Mutating a nanobody against Rheinheimera TraR

The target is the conjugal transfer protein TraR from Rheinheimera: MPLHTTQYYQQKLELELAQIQQKIISCLQQSHDSDYLLLAKKLQADSVMKWPELMSGVFSEQLKDYRHRLEQLEASLSQIQIGLYGYCADCEAELSAELLELDPAQQRCNRCRKS

The starting binder is a nanobody, numbered sequentially along its chain: QVQLVESGGSLVQPGGSLRLSCAASGRDFFILIMGWFRQAPGKEREFVAAINWHTGGTNYADSAKGRFTLSRDNTKNTVYLQMNSLKPDDTAVYYCAAARYAGGFREPEDYDYWGQGTQVTVSS

Computed backbone of the complex, before any changes:
């Protein structure tokens, strides 16, 4: 069982989402690549829910890692909305409180992550 | 690729304190979890503590709870392990580790990058 309310975890997820958004924009703007500068403008004009799709063509490993993290954050926020937050996406076991305290965007238990 | 450099290891008396640092550097890197491990002579590396780079959430091994505090300074890409009330059993090489994904955090295999280690010796 998680140690905190769903609202507590939602607030942490939303805070990290905002931080990741800022890092993505900064990374794109520092690239001096005209395609990435245009992408930054598109992202800032769109809902964050569309960012992973808009970023599907990025080459940088750092940007791919940010895209992956966005997907995790958005999936966790979606799970909160439908009342399924805190359960492994693969085996439906409850995620441990220790795991969620360290990473509130975790979707899989230790066993399923290793497969 | 990220490079991790530990510092702060020293010889101290039982009951003393040390502060270890781990600085991350490199080009275009992403870190989600930073962890500390330790390895005493003749033993396997064991988990000490981990921190989420973004949220500051922490987890401590039982042997560290109440005595060690992990913190971060993201402006310097550095984590700090404050170790208080040190005991001879804390003598070990301390390793900093970093993971790009939260696959787990208690096993060495959960981490992508490793520092070279810093020696902590607690002896009277």
């Amino acid at each position: 069982m998680p140690l905190h309310t769903t609202q507590y975890y939602q607030q942490k997820l939303e805070l990290e989402l905002a931080q990741i958004q800022q890092k993505i924009i900064s990374c794109l703007q520092q690239s001096h690549d005209s395609d990435y500068l245009l992408l930054a403008k598109k992202l800032q004009a769109d809902s964050v829910m569309k960012w992973p799709e808009l970023m599907s063509g990025v080459f940088s490993e750092q940007l791919k890692d940010y895209r992956h993290r966005l997907e995790q954050l958005e999936a966790s926020l979606s799970q909160i909305q439908i009342g399924l937050y805190g359960y492994c996406a693969d085996c439906e076991a409850e995620l441990s409180a220790e795991l969620l305290e360290l990473d509130p965007a975790q979707q899989r238990c230790n066993r399923c992550r290793k497969s | 690729q990220v490079q991790l450099v530990e510092s702060g290891g020293s010889l101290v008396q039982p009951g003393g304190s040390l502060r270890l640092s781990c600085a991350a550097s490199g080009r275009d890197f992403f870190i989600l979890i930073m962890g500390w491990f330790r390895q005493a002579p003749g033993k396997e590396r064991e988990f000490v503590a981990a921190i989420n780079w973004h949220t500051g959430g922490t987890n401590y091994a039982d042997s560290a709870k109440g005595r060690f505090t992990l913190s971060r300074d993201n402006t310097k890409n550095t984590v700090y392990l404050q170790m208080n009330s040190l005991k001879p059993d804390d003598t070990a090489v301390y390793y900093c580790a970093a993971a790009r994904y939260a696959g787990g955090f208690r096993e060495p295999e959960d981490y992508d990058y490793w520092g070279q280690g810093t020696q902590v010796t607690v002896s009277s």

All structures and binding outcomes here are computed predictions; none comes from an experiment.

1. Q: The binder's Ile51, in CDR2, only grazes target Leu102. In what direction, if any, does phenylalanine in place of Ile51 move predicted binding? A: Neither way. Phe51 also just grazes Leu102, suggesting that this position contributes little. Binder His54 gains a hydrogen bond to target Glu16, but the starting design remains the template, meaning the best design so far.

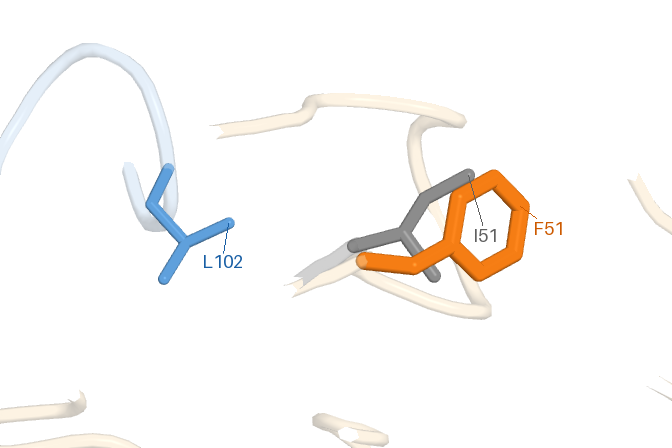
Phenylalanine (orange) in place of Ile51 (gray), with target Leu102 (blue). Here and below, any dashes link polar atoms that lie close in one sampled model; only those that persist from model to model count as bonds in the text.

2. Q: In CDR3, Ala102 rests against target Asp103 and makes a backbone hydrogen bond to target Gln106. Is my colleague right that glycine in place of Ala102 weakens predicted binding? A: No, it is comparable, and the template stands. Gly102 merely brushes target Asp103, Gln106 and Arg113, and binder Gly103 loses its backbone hydrogen bond to Arg113. The lost contacts seem dispensable.

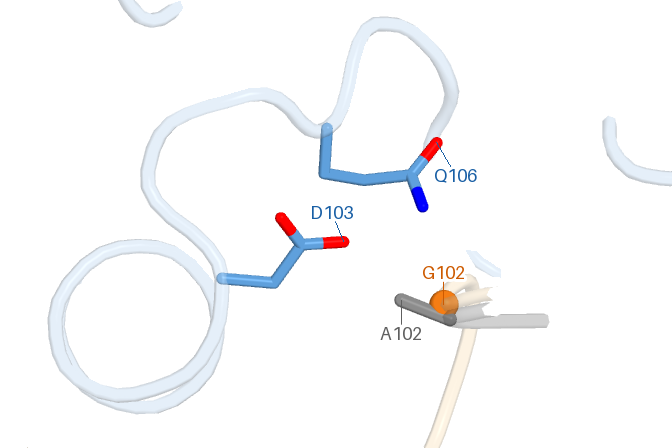
Glycine in place of Ala102, with target Asp103 and Gln106.

3. Q: Arg100, in CDR3, forms a salt bridge with target Asp65. Might threonine in place of Arg100 make a weaker binder? A: Yes, it is predicted to be weaker, and is dropped. The variant cannot be placed reliably on the target. A short, neutral threonine cannot make the salt bridge, on which this particular template may depend.

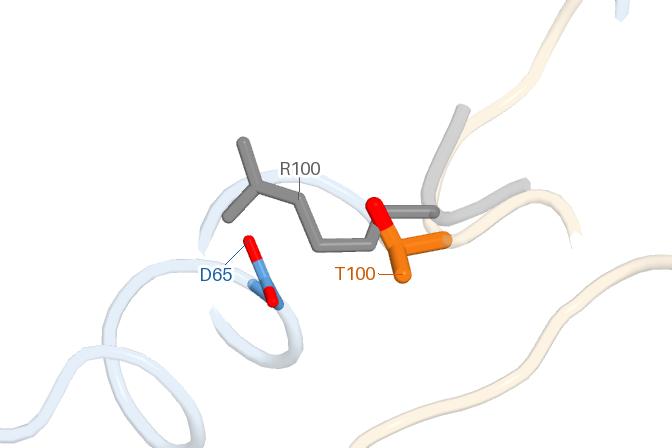
Threonine in place of Arg100, with target Asp65.

4. Q: Phe30, in CDR1, lies against target Asp65, Tyr66 and Arg69. Which way, if any, does leucine in place of Phe30 move predicted binding? A: Sharply downward, so phenylalanine stays. No dependable bound arrangement emerges. Leucine is hydrophobic too, so this helical patch probably needs the size and flat shape of the phenyl ring.

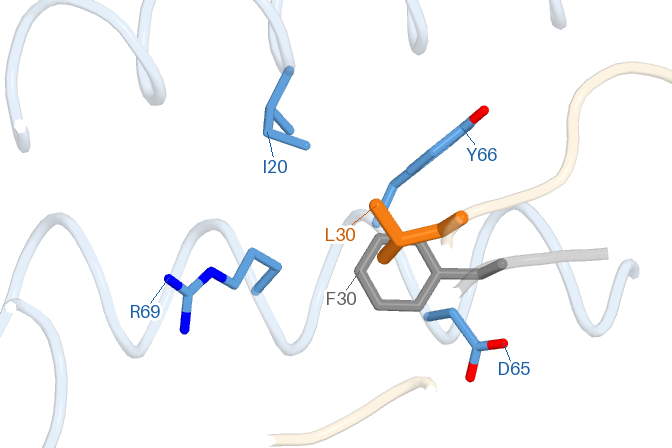
Leucine in place of Phe30, with target Ile20, Asp65, Tyr66 and Arg69.

5. Q: Asp28 in CDR1 leans on target Gln62, while Asp110 in CDR3 skims target Lys114. Is it true that threonine in place of Asp28, together with glutamine in place of Asp110, gives poorer binding? A: Yes, far poorer in the prediction, and neither is kept. The binder's placement becomes uncertain. Removing two negative charges may matter, but neither mutation can be blamed individually.

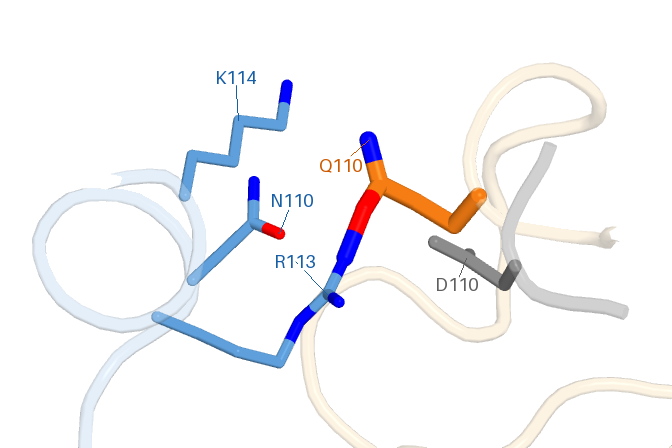
Glutamine in place of binder Asp110, with target Asn110, Arg113 and Lys114.

6. Q: His54 in CDR2 touches target Glu16, and Ala102 in CDR3 meets target Asp103 and Gln106. Do tyrosine in place of His54 and glycine in place of Ala102 make a weaker binder? A: Not weaker; predicted to be stronger, in fact, and both enter the template. Tyr54 lies across target Glu16, Gln19 and Ile20, with a backbone hydrogen bond to Gln19. Gly102 makes only faint contacts, and binder Gly103 switches its backbone hydrogen bond from target Arg113 to Asp103. Since the glycine alone is neutral, the likelier cause is tyrosine's larger ring covering more of the helix.

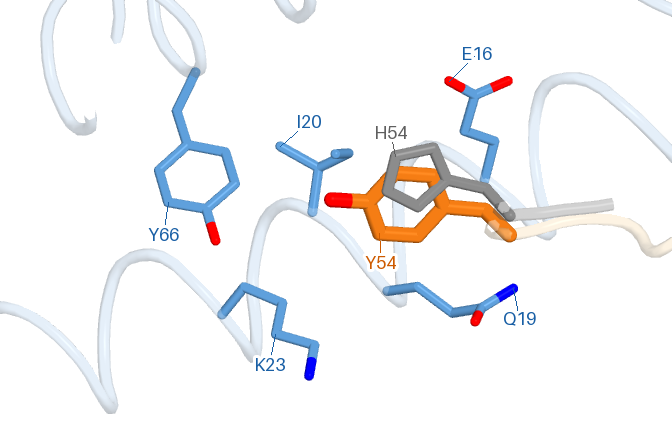
Tyrosine in place of His54, with target residues including Glu16, Gln19 and Ile20.

7. Q: Leu32, in CDR1, sits against target Arg69. Where, if anywhere, does glutamine in place of Leu32 take predicted binding? A: Far downward, and the template keeps leucine. The modelled complex is too uncertain to show new contacts. Leucine may fit the hydrocarbon stretch of the arginine in a way that polar glutamine cannot.

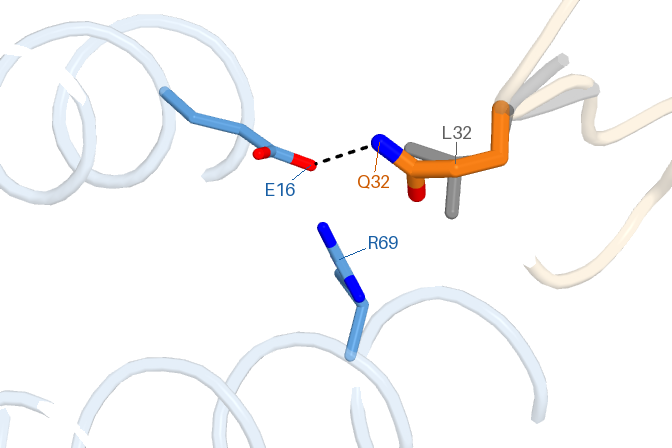
Glutamine in place of Leu32, with target Glu16 and Arg69.

8. Q: Ile33, in CDR1, contacts target Leu102. Does phenylalanine in place of Ile33 give poorer binding, as my colleague thinks? A: No, predicted binding is stronger, and Phe33 joins the template. It reaches both Leu102 and Asp103 of the target. Binder Asn59 now touches Leu102 and hydrogen-bonds to the backbone of target Glu98, while binder Gly103 gains a backbone hydrogen bond to target Gln106. The benefit may come from this wider settling as much as from the ring.

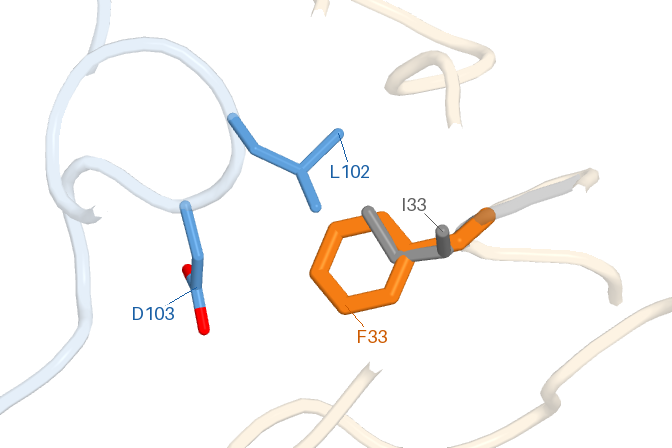
Phenylalanine in place of Ile33, with target Leu102 and Asp103.

9. Q: The binder's Phe33 now covers target Leu102 and Asp103. Could you tell me whether asparagine in place of Phe33 weakens the binder? A: Not weaker, just about equivalent in the prediction, so Phe33 stays. Asn33 hardly reaches Leu102, binder Asn59 loses its new contacts, and binder Phe30 leaves target Ile20. New hydrogen bonds from binder Asp28 to target Ser60 and the Gln62 backbone may compensate, along with contact between binder Phe105 and target Glu98.

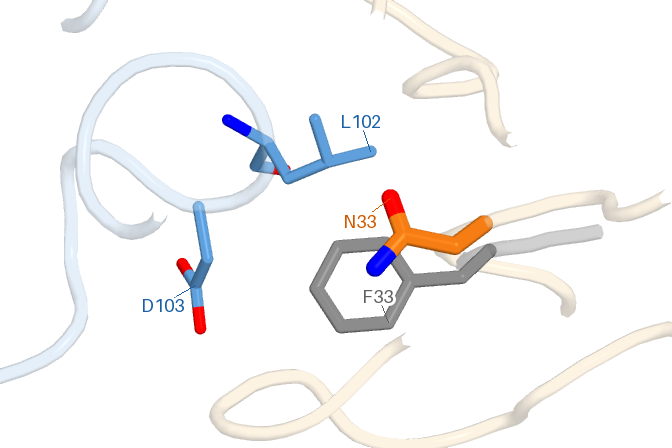
Asparagine in place of Phe33, with target Leu102 and Asp103.

10. Q: Starting again from binder Phe33 against target Leu102 and Asp103, in what direction, if any, does tyrosine in place of Phe33 move predicted binding? A: Downward, leaving the template unchanged. Tyr33 keeps Leu102 but loses Asp103, and binder Asn59 no longer rests on Leu102. Since polar asparagine is tolerated, the trouble is probably the room the added hydroxyl needs.

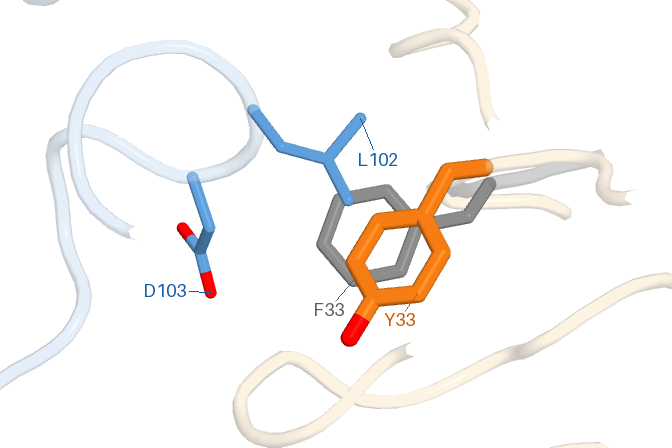
Tyrosine in place of Phe33, with target Leu102 and Asp103.

11. Q: In CDR1, Leu32 meets target Arg69, and Phe33 meets target Leu102 and Asp103. Is my colleague right to expect poorer binding with proline in place of Leu32 and alanine in place of Phe33? A: Yes, predicted binding is much poorer, and both are discarded. Pro32 only grazes target Glu16, and Ala33 has no lasting contact. Gains elsewhere, including a salt bridge from binder Arg100 to target Glu61, do not compensate. Lost packing or a loop distorted by proline could be responsible; the two mutations cannot be separated here.

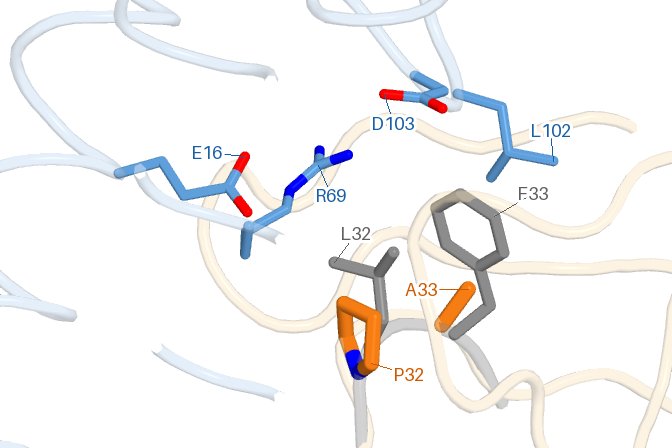
Proline in place of Leu32 and alanine in place of Phe33, with target Glu16, Arg69, Leu102 and Asp103.

12. Q: In this template, Asp28 of CDR1 only brushes target Gln62. Might tyrosine in place of Asp28 make a weaker binder? A: Yes, weaker by prediction, so aspartate stays. Tyr28 touches Gln62 just as lightly, and the contacts do not explain the decline.

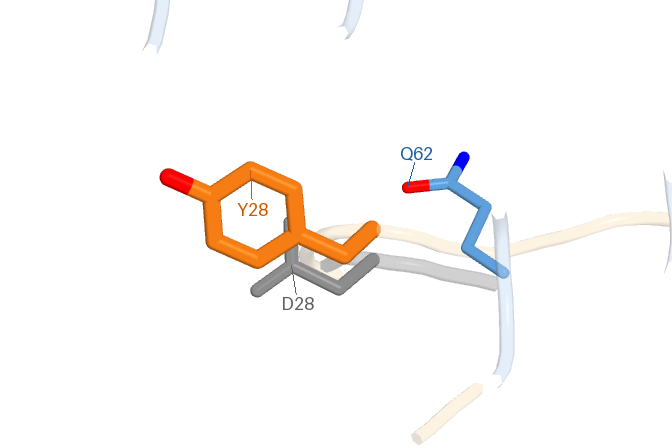
Tyrosine in place of Asp28, with target Gln62.

13. Q: Phe30 of CDR1 nestles among target Ile20, Asp65, Tyr66 and Arg69. Which way, if any, does tryptophan in place of Phe30 shift predicted binding? A: Downward, and it is not kept. Trp30 has the same partners, but binder Tyr54 trades target Ile20 for Lys23. The bulkier ring may crowd its neighbour; given the result with leucine, this site appears selective for size and shape.

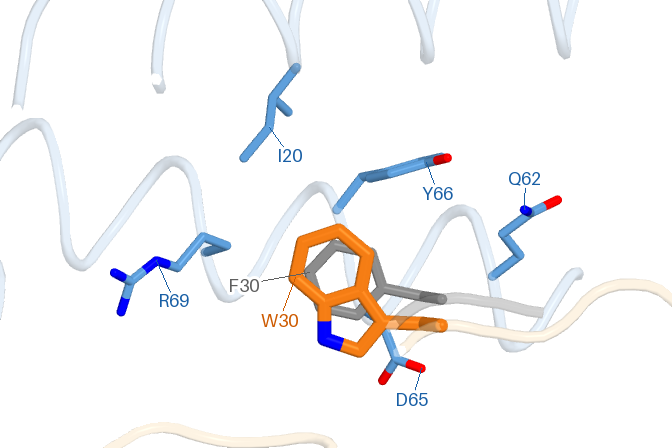
Tryptophan in place of Phe30, with target Ile20, Gln62, Asp65, Tyr66 and Arg69.

14. Q: Arg100 of CDR3 still forms its salt bridge with target Asp65. Is it true that threonine in place of Arg100 gives poorer binding in the present template? A: No, predicted binding is stronger, and this becomes the template. Thr100 scarcely reaches Asp65, and binder Phe30 loses contact with target Ile20, so the contacts do not account for the gain. The reversal from trial 3 suggests that Phe33, Tyr54 and Gly102, as a set, make the bridge unnecessary.

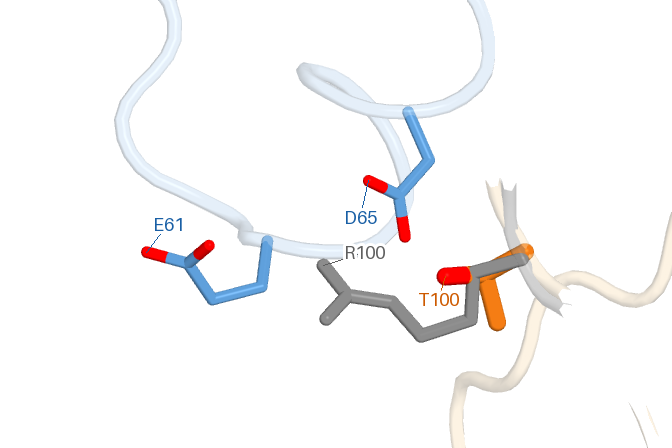
Threonine in place of Arg100, with target Glu61 and Asp65.

15. Q: Phe105, in CDR3, lies on target Leu99 and Leu102. I wonder, does tyrosine in place of Phe105 weaken the binder? A: Not weaker; the predictions are much the same, and the template stands. Tyr105 covers both leucines too, suggesting that the shared ring does the work.

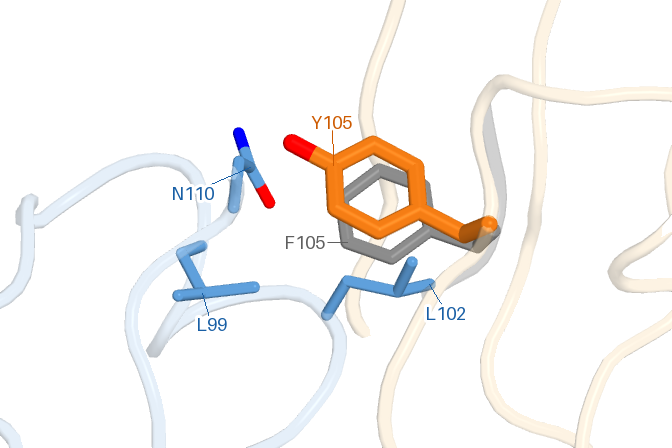
Tyrosine in place of Phe105, with target Leu99, Leu102 and Asn110.

16. Q: Leu32 of CDR1 still rests against target Arg69. In what direction, if any, does phenylalanine in place of Leu32 move predicted binding? A: Steeply downward, so leucine stays. Phe32 contacts Arg69, but binder Phe30 no longer does, and framework Lys65 loses its salt bridge to target Glu98. Binder Asp28 gains a backbone hydrogen bond to target Gln62. The larger ring probably displaces Phe30 from the arginine and shifts the binder.

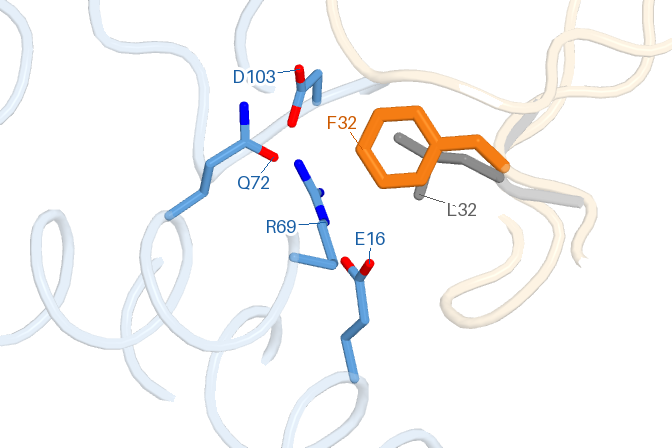
Phenylalanine in place of Leu32, with target Glu16, Arg69, Gln72 and Asp103.

The best design comes from trial 14 and carries Phe33, Tyr54, Thr100 and Gly102. It is predicted to bind far better than the start, with a confidently modelled interface.

Its sequence is: QVQLVESGGSLVQPGGSLRLSCAASGRDFFILFMGWFRQAPGKEREFVAAINWYTGGTNYADSAKGRFTLSRDNTKNTVYLQMNSLKPDDTAVYYCAAATYGGGFREPEDYDYWGQGTQVTVSS

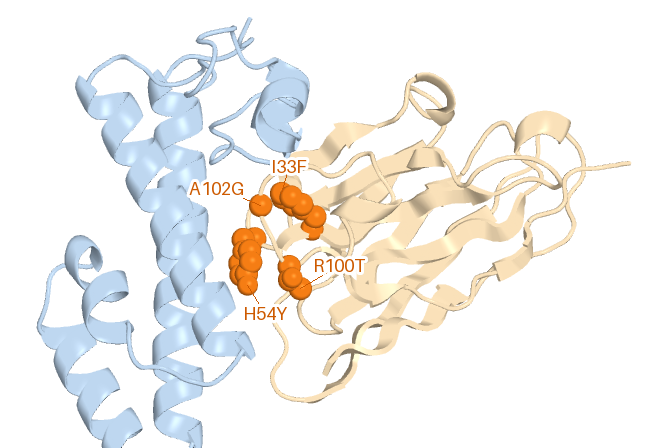
The final complex, with the target pale blue, the binder pale orange and side chains that differ from the start as orange spheres.

So what does TraR want from a binder? The predictions favor closely fitting hydrophobic side chains in CDR1: Phe30 against target Asp65, Tyr66 and Arg69, and Leu32 against Arg69. They also favor tyrosine at binder position 54, across target Glu16, Gln19 and Ile20.

Target Leu102 is another hub, surrounded by binder Phe33, Ala50, Asn52, Asn59 and Phe105; asparagine at 33 or tyrosine at 105 does about as well. Polar links complete the modelled interface, including binder Lys65 to target Glu98, binder Tyr101 to target His68, and the backbones of binder Phe29 and Gly103 to target Gln62 and Gln106, respectively.

The predictions argue against leucine or tryptophan at binder position 30, glutamine or phenylalanine at 32, and tyrosine at 28 or 33, as well as the pairs Pro32 with Ala33 and Thr28 with Gln110. Threonine at 100 is favored only in the improved template, so a rejected mutation can deserve another trial once its surroundings change.